Substitutions in a minibinder against citrate lyase holo-[acyl-carrier protein] synthase

The target is bacterial citrate lyase holo-[acyl-carrier protein] synthase.

Target sequence: MMFDTGEIQEIEDILIHKEQRANLQSNLLSKYPNSSLMVFTLNIPGPIKNNPMIEQVFRQGQQSIQQMFLKKQVEMTYTKEINLPSGLDWYVIVTEAPLNLKKWLVTLEEQDALGRLFDLDVLFKKGEQITIVSRQALNHGERPCFICGKSAKICARNRTHTVKEMQKKIEQMVAGPLKGALKNA

Starting binder sequence: SLLAKLKEKLKQFDDAENYEQVDLYDFEDDGNFVATVKNKYGKKGKKFTVHIYIDGDEVTLEVEQ

The predicted pose of the binder on its target:
Amino acid sequence: MMFDTGEIQEIEDILIHKEQRANLQSNLLSKYPNSSLMVFTLNIPGPIKNNPMIEQVFRQGQQSIQQMFLKKQVEMTYTKEINLPSGLDWYVIVTEAPLNLKKWLVTLEEQDALGRLFDLDVLFKKGEQITIVSRQALNHGERPCFICGKSAKICARNRTHTVKEMQKKIEQMVAGPLKGALKNA
Amino acid sequence: SLLAKLKEKLKQFDDAENYEQVDLYDFEDDGNFVATVKNKYGKKGKKFTVHIYIDGDEVTLEVEQ
């Protein structure tokens, strides 16, 4: 099924990927210091971070985000995509205010059929410091766990659900949307 | 670097280079990340489990029992 193929990632691979992401975020905001940076990644538990089915989830997320930008009449000043066994990342620079952008992206996460798998960060430069727009800045609660509905961060920290339980739920969530996406490929 | 911090903290255990991955929990918000590794050899052949928490630039280890 969805997690049966792909390169097995180790914690070192993930940490290297996170470091590369942080460096790219800093470089982009230095080049575009008065813009907002959106970073799109997927919340995929387990050692398989990328394969054809996971990429299809990512492509549907990109399509949803692009249609939202079109509707809001927001131009993407710069885009960059990272596609590695350690993960898929999409970086988008826009001139929209960071708080407004985050509001739209949280709504997308809550309304899209696959939105619970999306991790949509908004960053901007405040003086010399890179700042991440929090859900709390919008009076939104923490991202909910798609198994139990409690805080996803707390569930992960406490290891409340096994990797296999989470992967099984994700497979159930993607069965409808990915079937349609594969037809259009 | 996060990897360098992890390696340094793992050196505090006798068999720092003999860990294997057990689980990756990847519900990241603001760089949060949880993983579990297991020492292959442990003290006198006993294995023990280390939970790794990444919160931004912070690396925290928790040894199970």
């Amino acid at each position: 099924m969805m997690f049966d193929t792909g390169e097995i990632q180790e914690i070192e691979d993930i940490l290297i990927h996170k470091e590369q992401r942080a460096n790219l975020q800093s470089n982009l905001l230095s080049k575009y210091p008065n813009s907002s940076l959106m970073v799109f990644t997927l919340n995929i538990p387990g050692p398989i971070k990328n394969n054809p089915m996971i990429e299809q989830v990512f492509r549907q997320g990109q399509q949803s985000i692009q249609q939202m930008f079109l509707k809001k009449q927001v131009e993407m000043t710069y885009t960059k995509e990272i596609n590695l066994p350690s993960g898929l990342d999409w970086y988008v620079i826009v001139t929209e205010a960071p708080l407004n952008l985050k509001k739209w992206l949280v709504t997308l996460e809550e309304q899209d059929a696959l939105g619970r798998l999306f991790d949509l960060d908004v960053l901007f430069k405040k003086g010399e410091q890179i700042t991440i727009v929090s859900r709390q800045a919008l009076n939104h609660g923490e991202r909910p766990c798609f198994i139990c509905g409690k805080s996803a961060k707390i569930c992960a920290r406490n290891r409340t659900h096994t990797v296999k339980e989470m992967q099984k739920k994700i497979e159930q969530m993607v069965a409808g949307p990915l079937k349609g996406a594969l037809k259009n490929a | 670097s996060l990897l360098a911090k992890l390696k340094e903290k793992l050196k505090q255990f006798d068999d720092a280079e003999n860990y294997e991955q057990v689980d990756l929990y990847d519900f990241e918000d603001d760089g949060n990340f949880v993983a579990t590794v297991k020492n292959k050899y442990g003290k006198k052949g006993k294995k023990f489990t280390v939970h790794i928490y990444i919160d931004g630039d912070e690396v925290t280890l928790e040894v199970e029992q």

All structures here are predicted, and every verdict on binding is computed from their interfaces rather than measured.

Problem: With the starting binder as the template, what do the strand substitutions Asp26→Ser, Tyr53→Leu and Glu62→Thr do?

Solution: They make a poorer predicted binder and are dropped. Serine cannot keep Asp26's salt bridge to target Lys49, and leucine gives up Tyr53's packing against target Arg157 and hydrogen bond to Arg159. Position 62 makes no lasting contact either way. The lost bonds are plausible causes, but no substitution is isolated.

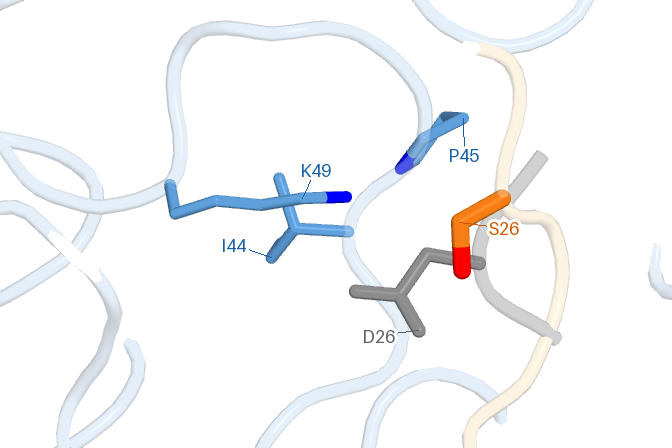
Asp26→Ser beside target Ile44, Pro45 and Lys49, with the old side chain gray, the new one orange and target residues blue. Dashes in these pictures mark polar contacts in a single prediction; a bond that most other predictions lack is treated as absent in the text.

Problem: How does Ile54→Met, in the binder's fourth strand, fare?

Solution: It is predicted to be harmful, so isoleucine stays. Both side chains lie against target Leu15, but binder Leu6 loses target Ile11 and Leu15, and binder Leu24 loses target Pro47. Flexible methionine may support the surrounding hydrophobic packing less well than branched isoleucine.

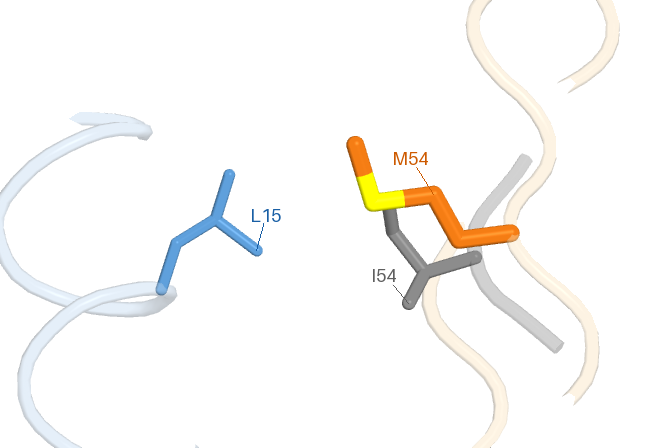
Ile54→Met beside target Leu15.

Problem: What follows from Ser1→Asp at the binder's amino terminus, with Glu28→Asp and Ala35→Leu in its strands?

Solution: Predicted binding is poorer, and the template stands. Asp1 puts a negative charge near target Glu19. Shortening Glu28 exchanges salt bridges to target Lys18 and Arg21 for a pairing with Arg143, while Leu35 meets target Ile11 as alanine does. Repulsion and lost reach could both contribute.

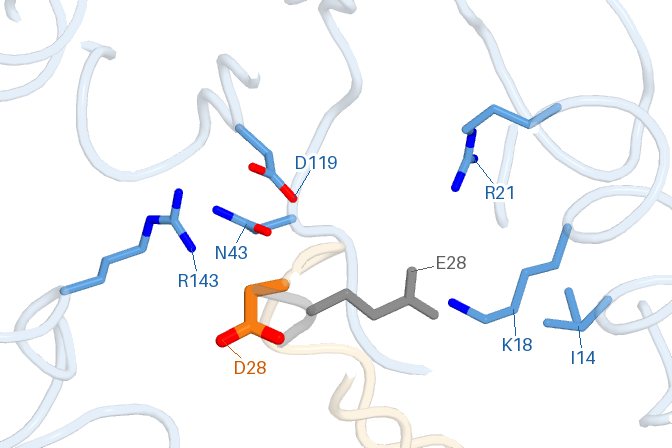
Glu28→Asp among target Ile14, Lys18, Arg21, Asn43, Asp119 and Arg143.

Problem: What is the effect of Asp55→Glu in the fourth strand?

Solution: It is predicted to be harmless, but is not kept. The longer side chain forms a salt bridge with target Lys153, which aspartate only grazes. An extra ion pair need not pay, perhaps because both charges must shed water to form it.

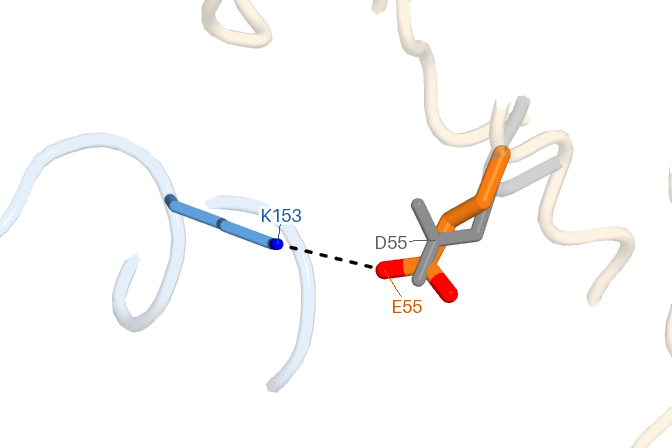
Asp55→Glu beside target Lys153.

Problem: How do Leu2→Tyr in the helix, Tyr25→Phe in the second strand and Gly31→Ser in a loop compare with the template?

Solution: Together they are predicted to be harmful and are set aside. Tyr2 extends from target Leu15 to Lys18 and Glu19, Phe25 retains target Arg159, Val163 and Met166 while adding Thr162, and Ser31 finds no stable partner. However, binder Leu6, His51 and Tyr53 lose their packing with target Ile11, Arg159 and Arg157, respectively, which may outweigh the gains.

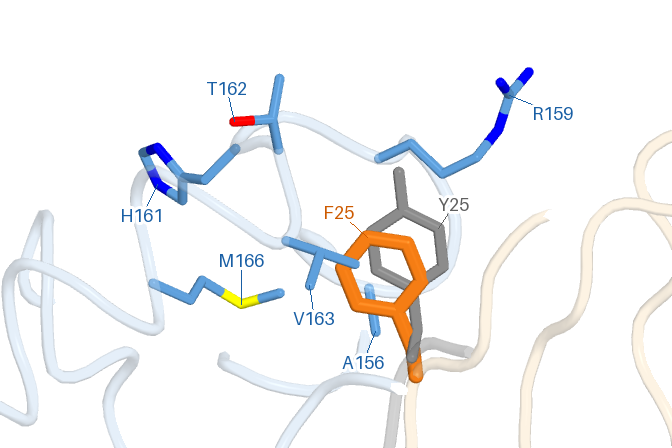
Tyr25→Phe among target Ala156, Arg159, His161, Thr162, Val163 and Met166.

Problem: What happens with Leu3→Val and Leu6→Asp in the helix and Phe33→Arg in the third strand?

Solution: This is a far poorer predicted binder, and it is discarded. The original residues cover target Ile11, Glu12, Ile14, Leu15, Ile16 and Lys18, a largely hydrophobic helical stretch. The variant cannot be placed reliably, so its contacts are unknown, but bringing charges onto that surface is probably costly.

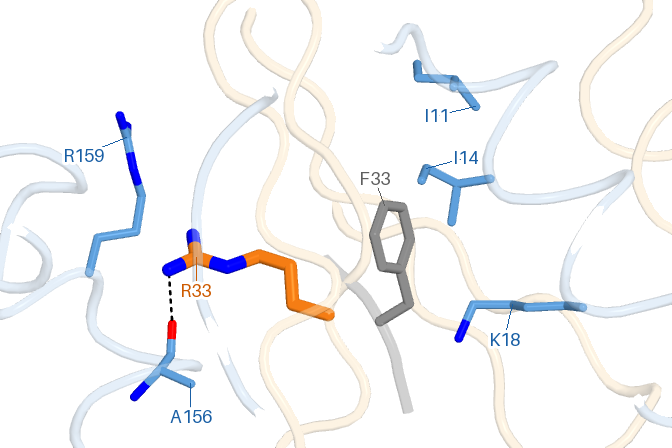
Phe33→Arg with target Ile11, Ile14, Lys18, Ala156 and Arg159.

Problem: What does the helix substitution Leu2→Val do alone?

Solution: Predicted binding is about the same, and the template keeps leucine. Valine still rests against target Leu15, suggesting that a smaller hydrophobic side chain suffices here.

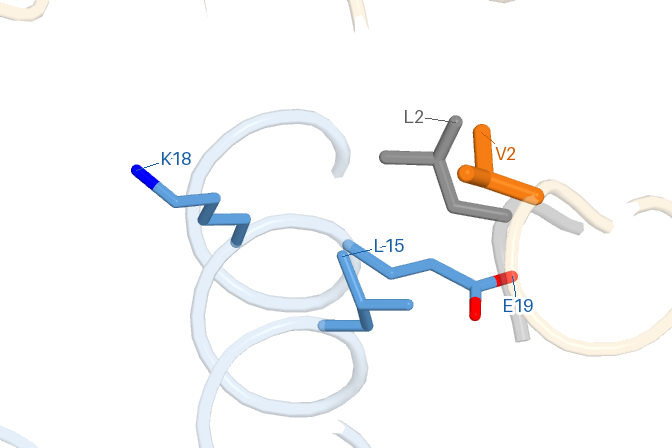
Leu2→Val near target Leu15, Lys18 and Glu19.

Problem: How does the binder respond to Thr36→Asp in its third strand?

Solution: It becomes a better predicted binder and the new template. Threonine only brushes target Arg159, whereas aspartate forms a salt bridge with it. That pairing may explain the gain, although contacts also shift around target Ile11 and Lys18.

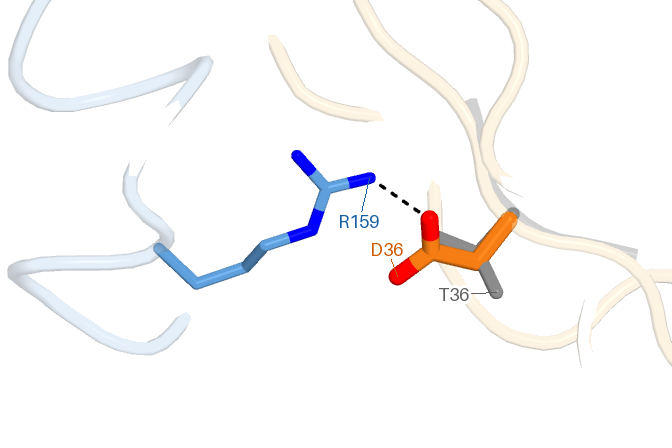
Thr36→Asp beside target Arg159.

Problem: What comes of Glu62→Thr by itself, in the fifth strand?

Solution: This step is predicted to be helpful, and Thr62 joins Asp36 in the template. Neither residue at position 62 holds a target contact, so direct interactions do not explain it. Elsewhere, binder Asp26 gains a salt bridge to target Lys18, and binder Phe33 regains its packing there, while binder Leu2 and Asp23 lose contacts.

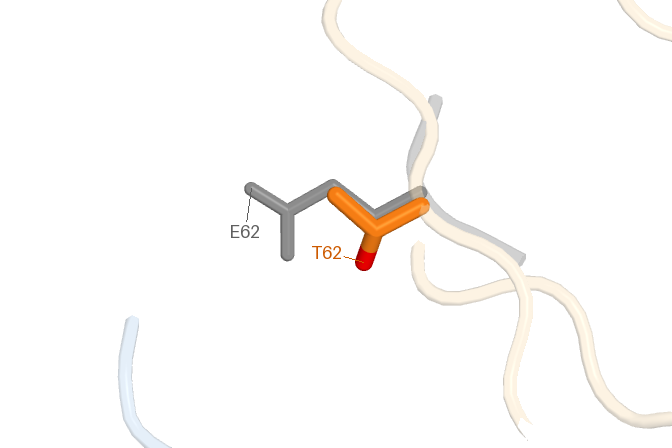
Glu62→Thr, with no target residue near enough to draw.

Problem: What does Gln21→Val do in the first strand?

Solution: It is predicted to be very harmful, and glutamine stays. Gln21 hydrogen-bonds to the backbone of target Gln9 and Ile11 and lies against Glu10 and Ile11. No dependable arrangement emerges for the variant, possibly because valine's short, nonpolar side chain offers neither that reach nor that bonding.

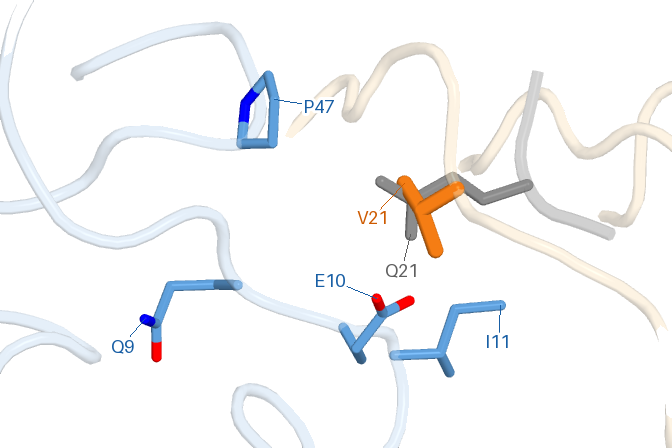
Gln21→Val with target Gln9, Glu10, Ile11 and Pro47.

Problem: How does Leu6→Phe in the helix fare alongside Phe27→Met and Asp29→Asn in the second strand?

Solution: The combination gives a much poorer predicted binder and is dropped. Phe6 engages target Ile11 and Leu15 more fully than leucine. Met27 keeps target Phe146 and Met166 but trades Pro45 and Ala152 for Asn43 and Ala156. Asn29 reduces the salt bridge with target Arg143 to a hydrogen bond. Added bulk, the lost ring or the lost charge could each matter.

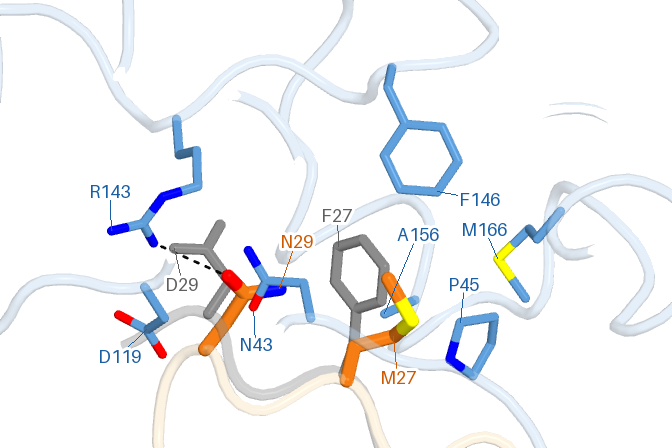
Phe27→Met and Asp29→Asn among target Asn43, Pro45, Asp119, Arg143, Phe146, Ala156 and Met166.

Problem: What about Gln21→Glu in the first strand?

Solution: Predicted binding is far poorer, so the template is unchanged. Glutamate preserves the packing and the bond to target Ile11's backbone, but loses the bond to Gln9 and places a negative charge beside target Glu10. Taken with valine, this suggests that the site prefers a long, polar, uncharged side chain.

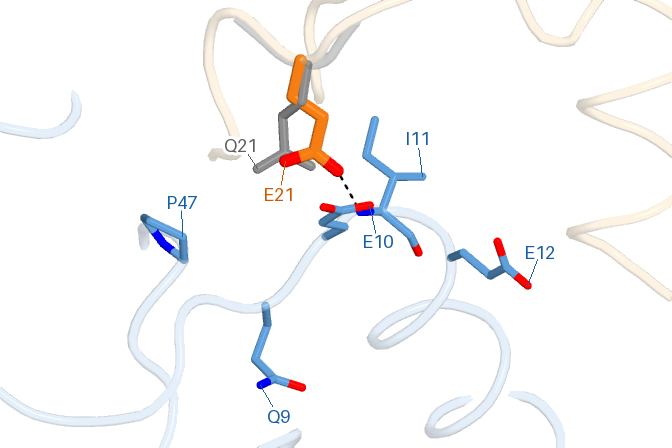
Gln21→Glu with target Gln9, Glu10, Ile11, Glu12 and Pro47.

Problem: What results from Leu6→Ser in the helix with Glu28→Arg and Asn32→Met in the strands?

Solution: The set is predicted to be strongly harmful and is not adopted. Glu28's salt bridge to target Lys18 gives way to a positive charge near Lys18 and Arg21, a likely penalty despite new contacts with target Thr41. Ser6 only skims target Leu15, and Met32 meets target Lys153 as asparagine does. Their separate effects are unknown.

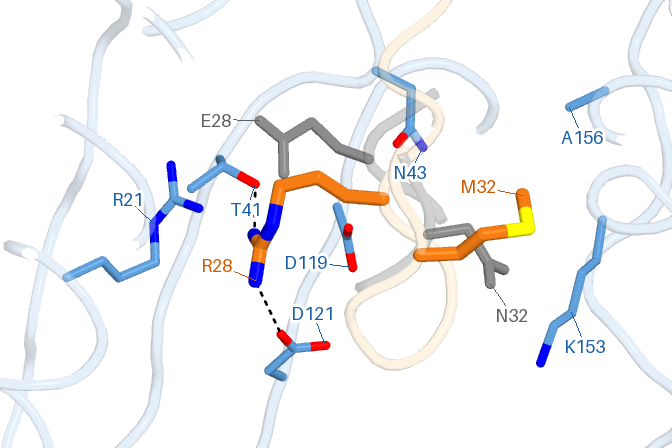
Glu28→Arg and Asn32→Met among target Arg21, Thr41, Asn43, Asp119, Asp121, Lys153 and Ala156.

Problem: How does Asn18→Phe, in the first strand, affect the design?

Solution: A far poorer predicted binder results, and the template stands. Neither side chain touches the target consistently, and binder Leu24 merely exchanges target Pro47 for Lys49. The contacts do not explain so large a drop.

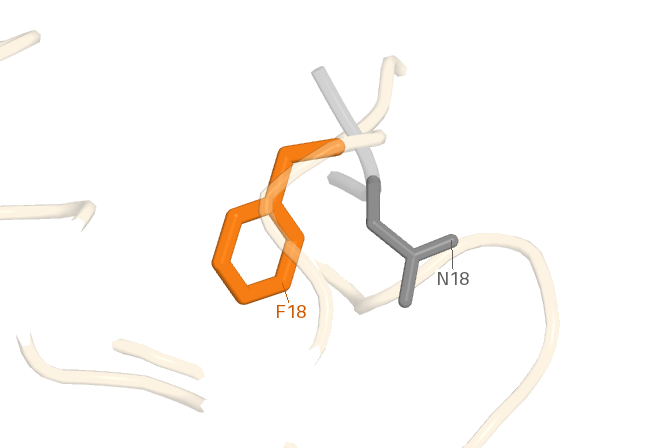
Asn18→Phe, with no target residue near enough to draw.

Problem: What do Leu2→Ile in the helix, Leu24→Phe in a loop and Asp29→Ala in the second strand do together?

Solution: They are predicted to be harmful and are left out. Phe24 keeps the backbone hydrogen bond to target Gly46 and spreads onto Gln9, Glu10, Ile11 and Lys49. Meanwhile, Ile2 loses a faint contact with target Leu15, and Ala29 forfeits the salt bridge to target Arg143. The broader packing may not make up for that charge pair.

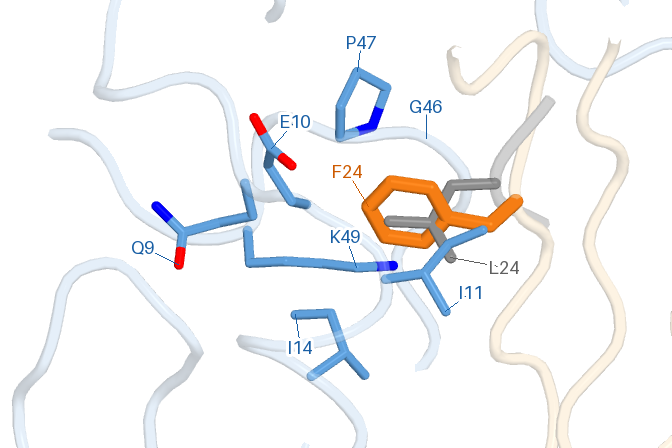
Leu24→Phe among target Gln9, Glu10, Ile11, Ile14, Gly46, Pro47 and Lys49.

Problem: What happens when Asn18→Phe accompanies Asp36→Thr and Asn39→Arg, both in the third strand?

Solution: The design is a far better predicted binder, and all three are kept. Arg39 forms a salt bridge with target Glu12, where asparagine has no regular partner. Thr36 replaces the salt bridge to target Arg159 with a hydrogen bond and packing, and Phe18 just grazes target Glu10. Binder Leu2 and Leu6 settle back onto target Leu15 and Ile11, though binder Gln21 loses its bond to target Gln9. Arg39 is a plausible contributor but is never tested alone, and the earlier results at positions 18 and 36 suggest that context matters.

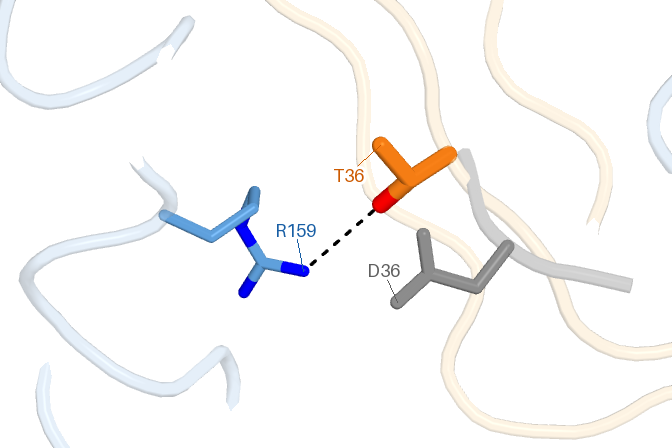
Asp36→Thr beside target Arg159.

The best design overall carries Asn18→Phe, Asn39→Arg and Glu62→Thr. It is a far better predicted binder than the start, with a confidently modelled interface.

Final binder sequence: SLLAKLKEKLKQFDDAEFYEQVDLYDFEDDGNFVATVKRKYGKKGKKFTVHIYIDGDEVTLTVEQ

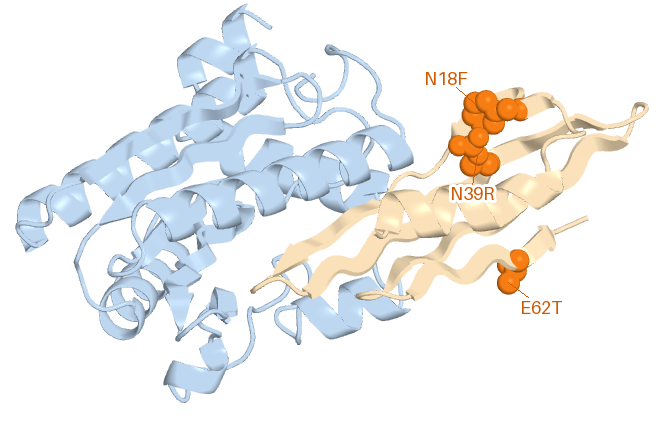
The whole final complex, with the target pale blue, the binder pale orange and side chains that differ from the start as orange spheres.

The predictions favor hydrophobic side chains at binder positions 2, 3, 6, 33 and 54, covering the target helix around Ile11, Ile14 and Leu15. Nearby, they favor neutral Gln21 against target Glu10 and Ile11, and Leu24 with its backbone bonded to target Gly46. Aromatic Tyr25 and Phe27 remain on the target surface around Ala156, though their replacements are tested only in combination.

Around this core, the favored design matches charges: binder Asp26 with target Lys49, Glu28 with target Lys18 and Arg21, Asp29 with target Arg143, and Arg39 with target Glu12. Either threonine or aspartate at binder position 36 can engage target Arg159. The predictions argue against valine or glutamate at 21 and methionine at 54. Less directly, they discourage charges on the hydrophobic face, shortening or reversing Glu28, and neutralizing Asp26 or Asp29.